Student: The starting design is a nanobody with this sequence: QVQLVESGGGLVQAGGSLRLSCAASGFTFEIQAMNWFRRAPGKEREFVAAILWSDGVTFYTDSVQGRFTISRDHAKNTVSLQMNSLRPEDTAVYYCAAIVWRDGTFYDYWGQGTRVTVSA

Its target is a possible arsenate reductase from bacteria: MIQIFGTAKCKATRAAQRFFADRGIKVQLVELREKGLSKGELASVARAVGGVRALYDAESARVKERGLQHLGPSDARIAELLVDDPLLLRTPIVRDGTRACVGAAEATWKAFADAAKGG

Predicted complex (target, then binder):
Amino acid sequence: MIQIFGTAKCKATRAAQRFFADRGIKVQLVELREKGLSKGELASVARAVGGVRALYDAESARVKERGLQHLGPSDARIAELLVDDPLLLRTPIVRDGTRACVGAAEATWKAFADAAKGG
Amino acid sequence: QVQLVESGGGLVQAGGSLRLSCAASGFTFEIQAMNWFRRAPGKEREFVAAILWSDGVTFYTDSVQGRFTISRDHAKNTVSLQMNSLRPEDTAVYYCAAIVWRDGTFYDYWGQGTRVTVSA
């Protein structure tokens, strides 16, 4: 089953939801203001996107609100930080089993949708 | 008993200068950075300047670049903000913030703020 991690305020998260809904594909939305990724889930997504740094939105409003934008944390610290504060994640994250992508990635969403329909 | 205490705010005419200070005490965890933020009436708090605690590297928001200087006194655990060429749009409550790493995450501690008013 395809999962989407994001927030209702994120335009790209809404675009991902619409993309799969328009194609009749059921998804599970995980609202990051309510729930984050477990350590295992984060590790799996990080492997799929090429590392945990790709999931850290250093330019986000959340980073700026907390004054974190200049700290330059290591990958290990980023992994811990993203489990602790999921609002620091780059969104949306679209996950299907061991595959995942981050951000506005419509071509990759299409690949996930085609796989879900194909058989 | 972590404390951050700002001082040095006040009323100054446009083009003038003020020096803010922030005294940090009671920290038993590794301080990563000290920040200055400000909040103008009716607006959200915005980043002004930061200094990384270990190496003294500084950062500034664009609107204060070249006018404001953040500095630290490592021995006294203080950070200062020298504000030159002040403009009416610099009017705000200025907050000192400390960022520490503890328990697997960053914690942010805030002072109560010091008011700066720049008159035309």
């Amino acid at each position: 089953m395809i999962q989407i991690f994001g927030t209702a305020k994120c335009k790209a998260t809404r675009a991902a939801q619409r993309f799969f809904a328009d194609r009749g594909i059921k998804v599970q939305l995980v609202e990051l203001r309510e729930k984050g990724l477990s350590k295992g889930e984060l590790a799996s997504v990080a492997r799929a996107v090429g590392g945990v740094r790709a999931l850290y939105d250093a330019e986000s409003a959340r980073v700026k609100e907390r004054g974190l934008q200049h700290l330059g944390p290591s990958d290990a610290r980023i992994a811990e930080l993203l489990v602790d504060d999921p609002l620091l994640l780059r969104t949306p994250i679209v996950r299907d089993g061991t595959r995942a992508c981050v951000g506005a990635a419509e071509a990759t969403w299409k690949a996930f949708a085609d796989a879900a329909k194909g058989g | 008993q972590v404390q951050l205490v700002e001082s040095g705010g006040g009323l100054v005419q446009a083009g003038g200068s003020l020096r803010l200070s922030c005294a940090a005490s009671g920290f038993t965890f590794e301080i990563q950075a000290m920040n200055w933020f400000r909040r103008a009436p009716g607006k959200e708090r915005e980043f002004v300047a930061a200094i990384l605690w270990s190496d003294g590297v500084t950062f500034y928001t664009d609107s204060v670049q070249g006018r404001f200087t953040i500095s630290r006194d490592h021995a006294k655990n203080t950070v200062s903000l020298q504000m030159n060429s002040l403009r009416p749009e610099d009017t705000a409550v200025y907050y000192c913030a400390a960022i520490v790493w503890r328990d697997g995450t960053f914690y942010d501690y805030w002072g109560q703020g010091t008011r700066v008013t720049v008159s035309a």

How does the nanobody sit on it?

Tutor: Every structure and outcome here is computed, with no lab measurement behind it. Numbering runs sequentially along each chain, not by an antibody scheme. The binder's CDR3 loop lies against target Leu68, Leu71 and Pro73 and a helix bearing Arg77, Glu80, Leu81 and Asp84. CDR1 reaches target Gly67 and Arg77, CDR2 meets His70, and framework residues also touch Gly67 and His70. This design is the first baseline, the best so far against which a trial is compared.

Student: The first trial is Asp108→Glu in CDR3, where the aspartate only grazes target Arg66. Does the variant lose or gain predicted affinity?

Tutor: It is predicted to lose a great deal, and it has no reliable pose. Glutamate keeps the charge and adds one methylene group. The faint original contact doesn't explain so large a loss.

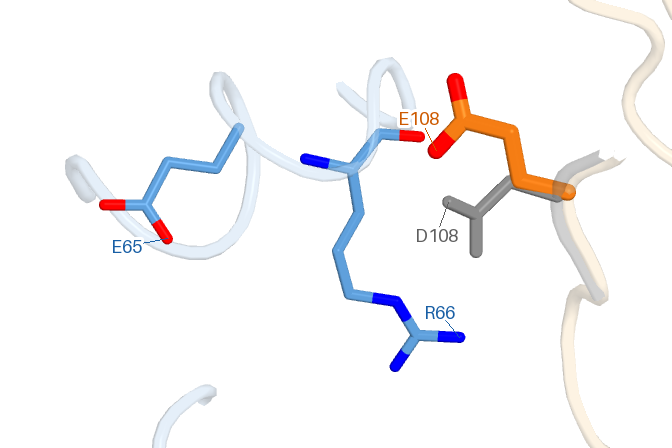
Asp108→Glu overlaid on the baseline pose, with the old side chain gray, the new one orange, and target Glu65 and Arg66 blue. These views use one predicted model apiece and draw its polar contacts as dashes; the text goes by what most predictions agree on, which may be fewer bonds.

Student: Binder Phe59, in CDR2, rests against target His70. Is Phe59→Leu predicted to be an improvement?

Tutor: No, a step backward, and the binder's placement becomes uncertain. Leucine is still hydrophobic, but it probably can't match the flat face that a phenyl ring offers the histidine.

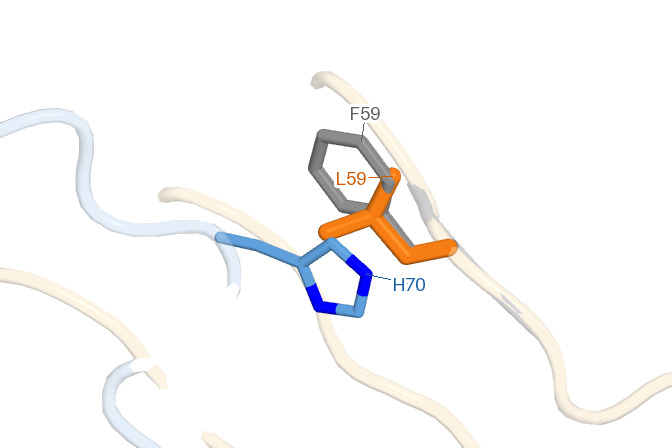
Phe59→Leu overlaid on the baseline pose, beside target His70.

Student: Ala33 in CDR1 just brushes target Leu71. How does Ala33→Phe affect the favorability of binding?

Tutor: Computed favorability drops sharply, with no trustworthy pose to inspect. A likely reading is that a spot with room for a methyl group can't take a whole ring.

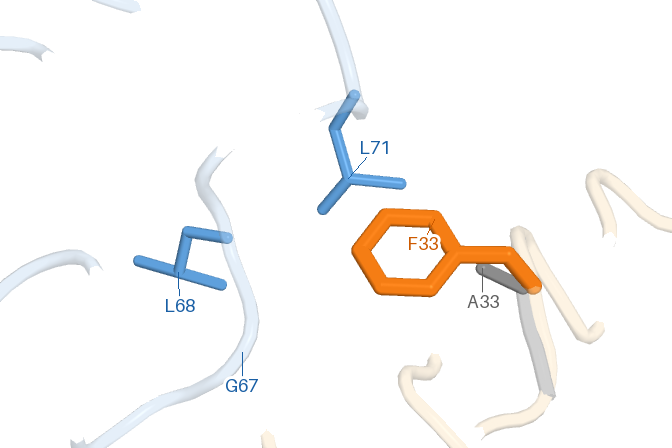
Ala33→Phe overlaid on the baseline pose, near target Gly67, Leu68 and Leu71.

Student: Asn35 in CDR1 hydrogen-bonds to the backbone of target Gly67. Is binding worse or better with Asn35→Tyr?

Tutor: Much worse, by prediction, and the new contacts can't be assigned. The short amide suits a close approach to the target's backbone, whereas tyrosine presumably overshoots and crowds the loop.

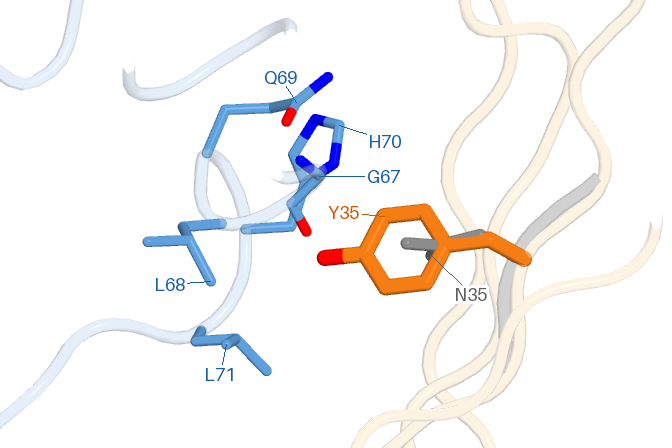
Asn35→Tyr overlaid on the baseline pose, along target Gly67 through Leu71.

Student: Phe106 in CDR3 nestles among target Leu68, Leu71, Pro73 and Leu81, and its backbone hydrogen-bonds to Arg66. Should I prioritize Phe106→Glu when choosing binders to make?

Tutor: No, predicted binding falls steeply, and no clear arrangement emerges. Those leucines and the proline form a hydrophobic patch, where a carboxylate would probably shed water and get little in return.

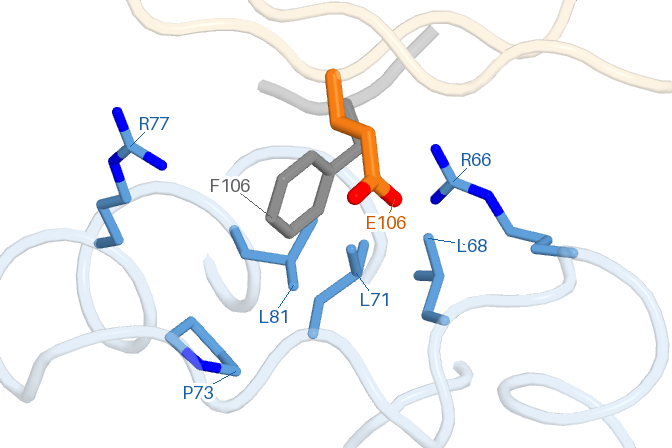
Phe106→Glu overlaid on the baseline pose, among target Leu68, Leu71, Pro73 and Leu81.

Student: Back at the binder ring that meets target His70, does Phe59→Trp lose or gain affinity?

Tutor: It loses heavily in the prediction, leaving the pose unresolved. Since leucine also falls short, the site seems to care about size and shape, beyond having something greasy or aromatic.

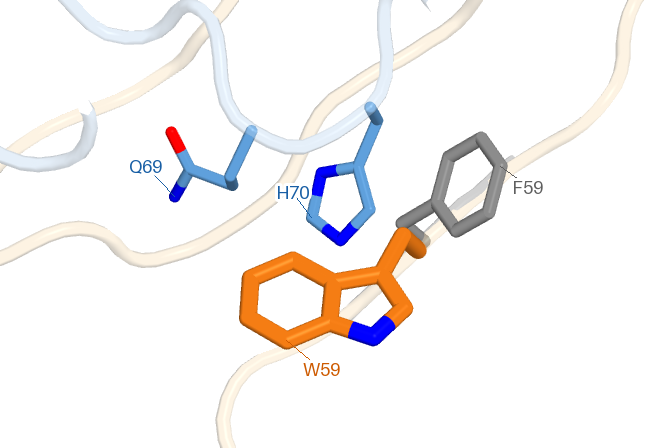
Phe59→Trp overlaid on the baseline pose, beside target Gln69 and His70.

Student: Phe106→Tyr adds a hydroxyl to the binder ring in the target's leucine and proline patch. Is that a predicted improvement?

Tutor: No, a long step backward, without a dependable pose. The ring's tip may sit too snugly for an extra oxygen, or the hydroxyl may lack a hydrogen-bond partner.

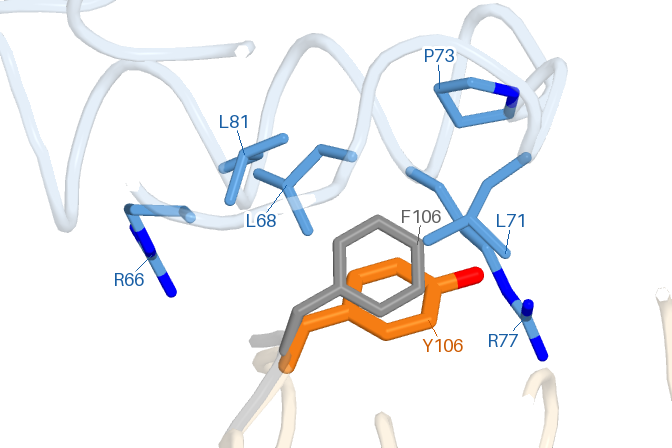
Phe106→Tyr overlaid on the baseline pose, among target Leu68, Leu71, Pro73 and Leu81.

Student: Thr105 in CDR3 touches target Asp84 and hydrogen-bonds to it. What does Thr105→Asp do to the favorability of binding?

Tutor: Modelled favorability goes far down, and the geometry is left uncertain. A hydroxyl can donate a hydrogen bond to a carboxylate, while a second carboxylate would likely repel it.

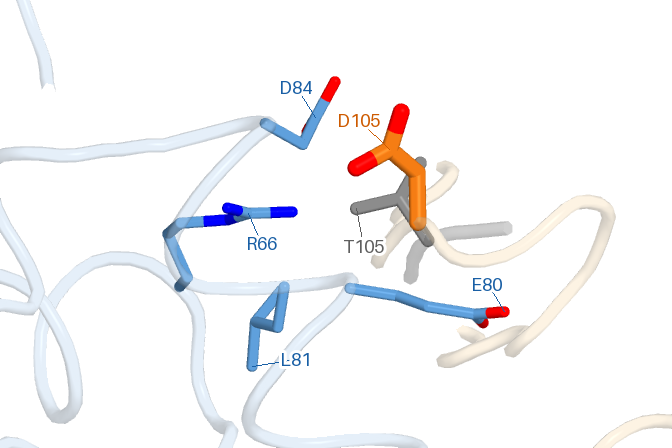
Thr105→Asp overlaid on the baseline pose, near target Arg66, Glu80, Leu81 and Asp84.

Student: Is binding worse or better with Thr105→Ala, at that same contact with target Asp84?

Tutor: It is predicted to be worse, again with no settled pose. Alanine brings no charge, which suggests that threonine's own hydrogen bond or packing is worth something.

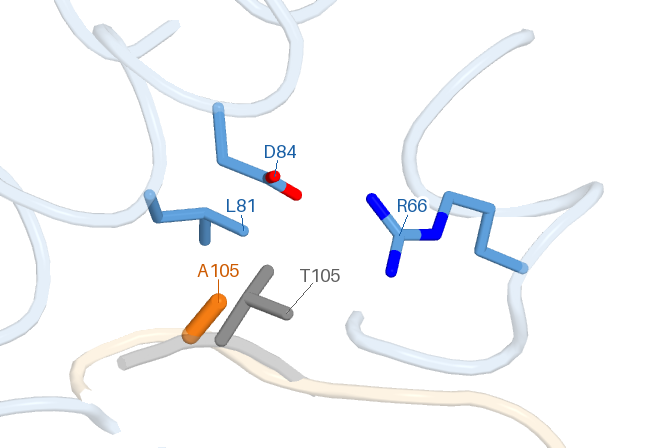
Thr105→Ala, with target Arg66, Leu81 and Asp84.

Student: Ile99 in CDR3 lies against target Leu68 and Leu71. Should Ile99→Tyr get priority?

Tutor: No, expected binding falls, and the variant can't be placed with confidence. A branched aliphatic chain probably fits against the leucines more neatly than a long ring with a polar tip.

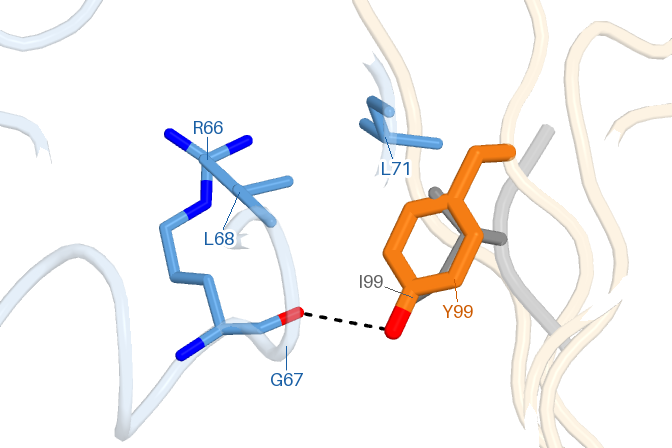
Ile99→Tyr, with target Arg66, Gly67, Leu68 and Leu71.

Student: Thr105→Gln offers target Asp84 an amide in place of the binder's hydroxyl. Is affinity lost or gained?

Tutor: Predicted affinity is lost, and the contacts are unclear. Glutamine can donate hydrogen bonds too, but it is longer and more flexible, so threonine's compact shape may matter.

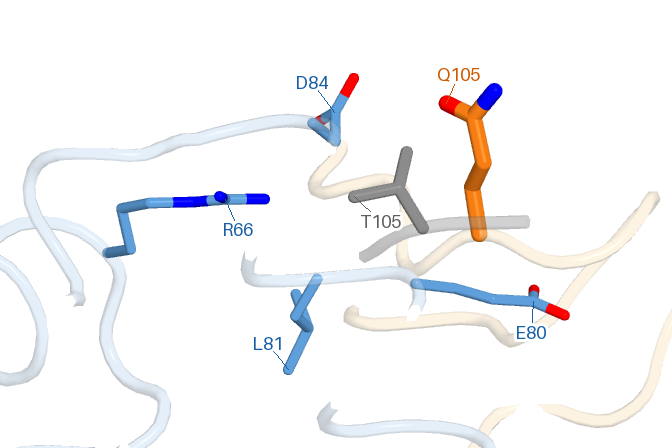
Thr105→Gln, with target Arg66, Glu80, Leu81 and Asp84.

Student: Leu52 in CDR2 makes only glancing contact with target His70 and Leu71. Is Leu52→Phe predicted to improve on the baseline?

Tutor: No, it is a large setback, with no credible pose. The light contacts don't account for that, though the rigid ring may lack room.

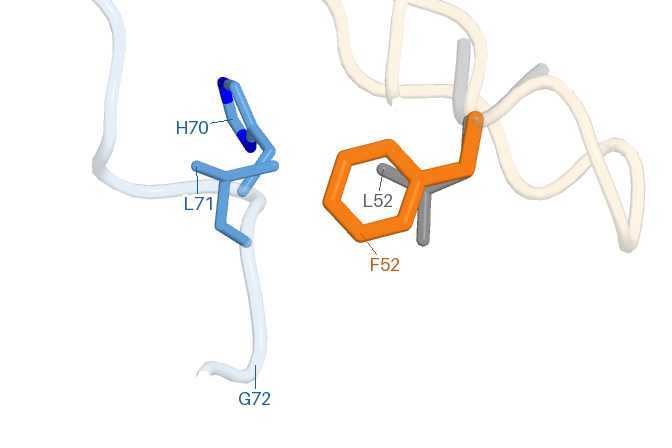
Leu52→Phe, with target His70, Leu71 and Gly72.

Student: Trp101 in CDR3 leans on target Arg77 and Glu80. How does the favorability of binding respond to Trp101→Gln?

Tutor: It plunges in the prediction, and the complex is poorly defined. Charged side chains have carbon stretches that a broad indole can cover, and glutamine probably supplies too little surface.

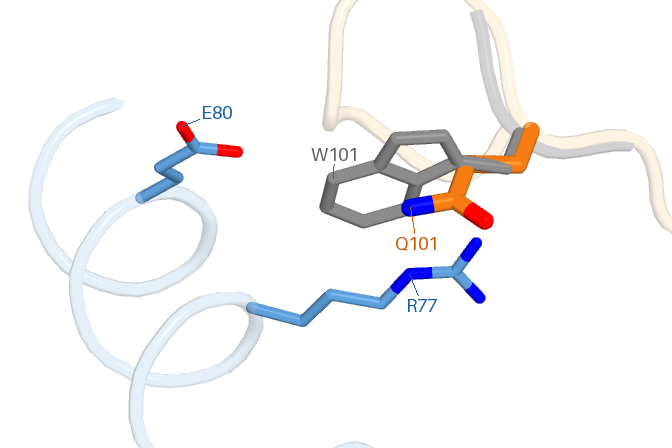
Trp101→Gln overlaid on the baseline pose, beside target Arg77 and Glu80.

Student: Gln32 in CDR1 hydrogen-bonds to target Arg77. Is binding worse or better with Gln32→Glu?

Tutor: Predicted binding is better. Glu32 forms a salt bridge with that arginine. Its shape is nearly the same as glutamine's, so it likely adds charge attraction without disturbing the fit. This variant replaces the starting design as the baseline.

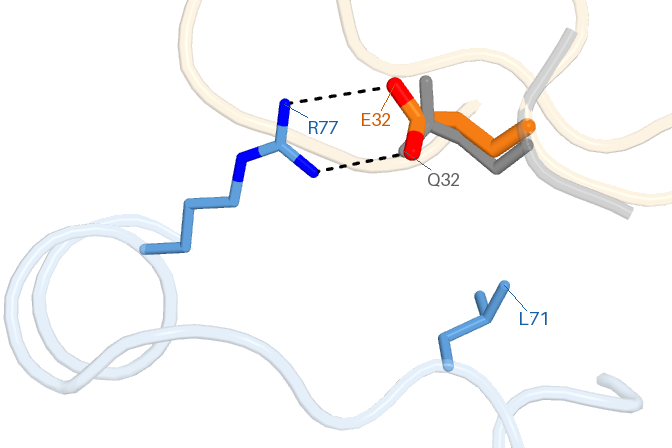
Gln32→Glu, with target Leu71 and Arg77.

Student: On that baseline, Trp101→Lys replaces the binder ring lying against target Arg77 and Glu80. Should I prioritize it?

Tutor: No, computed binding falls a long way, and no firm pose results. Lysine could in principle pair with Glu80, but Arg77 may repel it. Like glutamine, it also lacks the broad ring, which is a plausible shared cause.

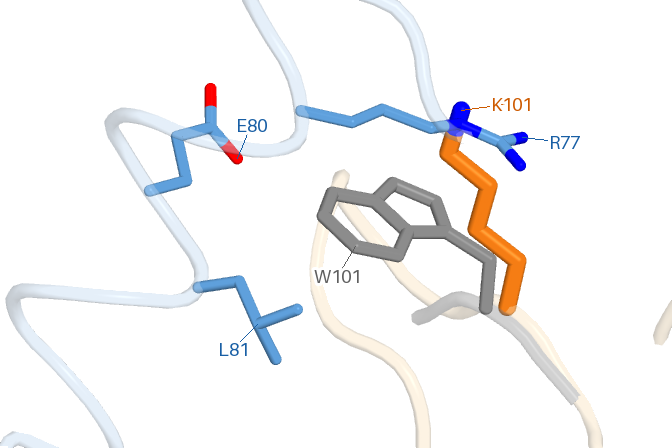
Trp101→Lys overlaid on the baseline pose, near target Arg77, Glu80 and Leu81.

Student: Gly104 in CDR3 hardly reaches target Glu80 and Leu81. Does Gly104→Arg lose or gain affinity?

Tutor: It gains predicted affinity and joins Glu32 in the baseline. Arg104 presses against target Glu80 and forms a salt bridge with it, although it also nears the positive Lys39 of the target. The benefit could come from packing, charge pairing or a less flexible loop, and this trial alone can't separate them.

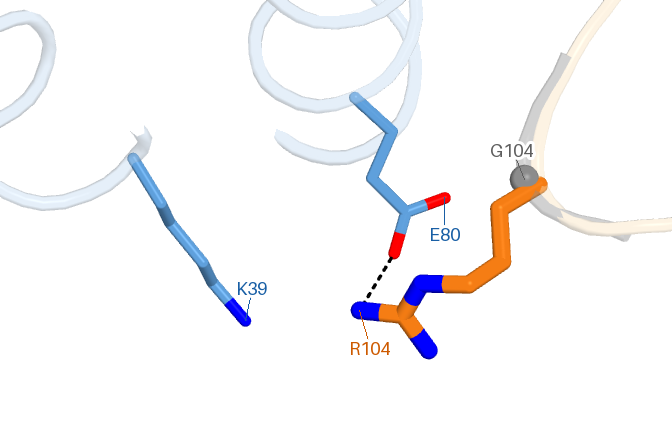
Gly104→Arg, with target Lys39 and Glu80.

Student: Arg104→Asp reverses the binder charge that pairs with target Glu80 and sits near Lys39. Is it a predicted improvement?

Tutor: No, the two are roughly equal, so Arg104 stays. Asp104 still rests against Glu80 despite their like charges. That suggests the salt bridge isn't the main benefit, and that added contact or simply replacing glycine matters more.

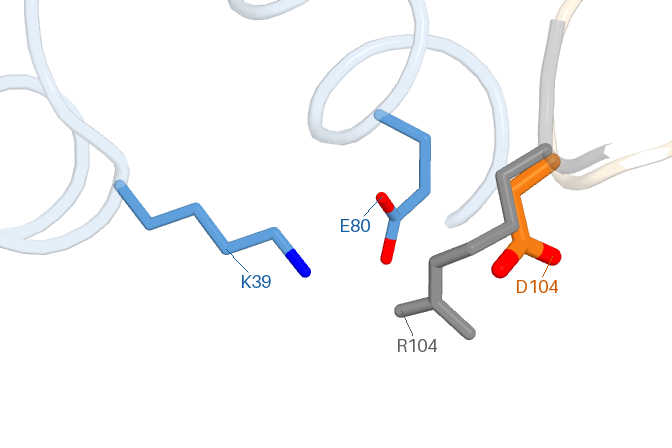
Arg104→Asp, with target Lys39 and Glu80.

Student: In the current baseline, binder Asp108 makes a salt bridge with target Arg66. How does Asp108→Glu affect the favorability of binding here?

Tutor: Predicted favorability goes up, and the change is kept. Glu108 retains the salt bridge and also lies against Arg66, while binder Ile99 picks up contact with target Gly67. The same change is strongly unfavorable in the prediction for the starting design. Perhaps Glu32 and Arg104 settle the binder where the longer side chain becomes useful, though their separate parts in that are untested.

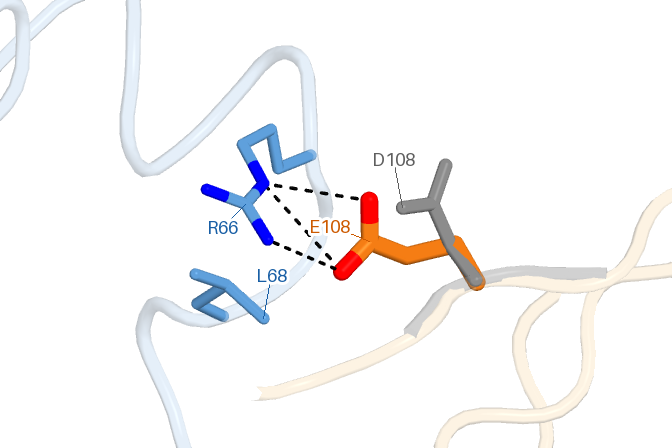
Asp108→Glu, with target Arg66 and Leu68.

Student: Which design is best overall?

Tutor: The one combining Gln32→Glu, Gly104→Arg and Asp108→Glu. It is predicted to be far better than the start, with moderate confidence in its modelled interface.

Its sequence is: QVQLVESGGGLVQAGGSLRLSCAASGFTFEIEAMNWFRRAPGKEREFVAAILWSDGVTFYTDSVQGRFTISRDHAKNTVSLQMNSLRPEDTAVYYCAAIVWRDRTFYEYWGQGTRVTVSA

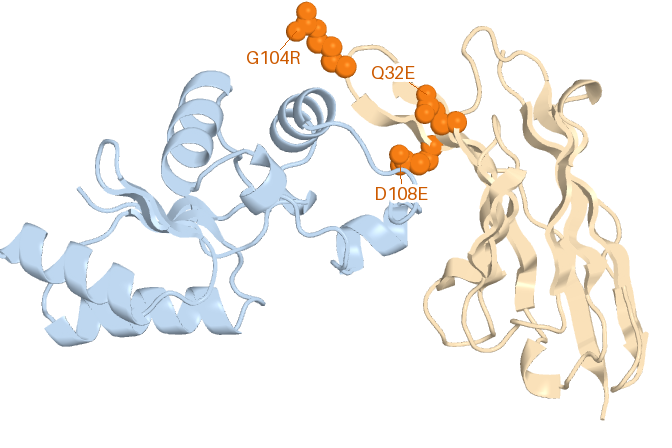
The whole final complex, with the target pale blue, the binder pale orange, and the changed side chains Glu32, Arg104 and Glu108 as orange spheres.

Student: So what does this target want from a binder?

Tutor: The predictions favor a closely fitted hydrophobic center, with binder Phe106 in the target's leucine and proline patch and Ile99 beside it. They favor a phenyl ring at binder position 59 against target His70, and the broad Trp101 across target Arg77 and Glu80. Short polar side chains suit the hydrogen bonds, from binder Asn35 to the target's Gly67 backbone and from binder Thr105 to target Asp84. Framework Phe37 and Phe47 also make contact, but no trial tests them.

Around that center, they favor glutamates at binder positions 32 and 108, facing target Arg77 and Arg66, with Glu108 helping only in the design that already carries the other two changes. At binder position 104, arginine does better than glycine, and aspartate serves about as well as arginine.

They disfavor larger rings at binder positions 33, 35, 52, 59 and 99, charge or a hydroxyl at 106, loss of the ring at 59 or 101, and replacing Thr105, especially with an acid. They also suggest judging each change in the design that will carry it, since its effect can reverse.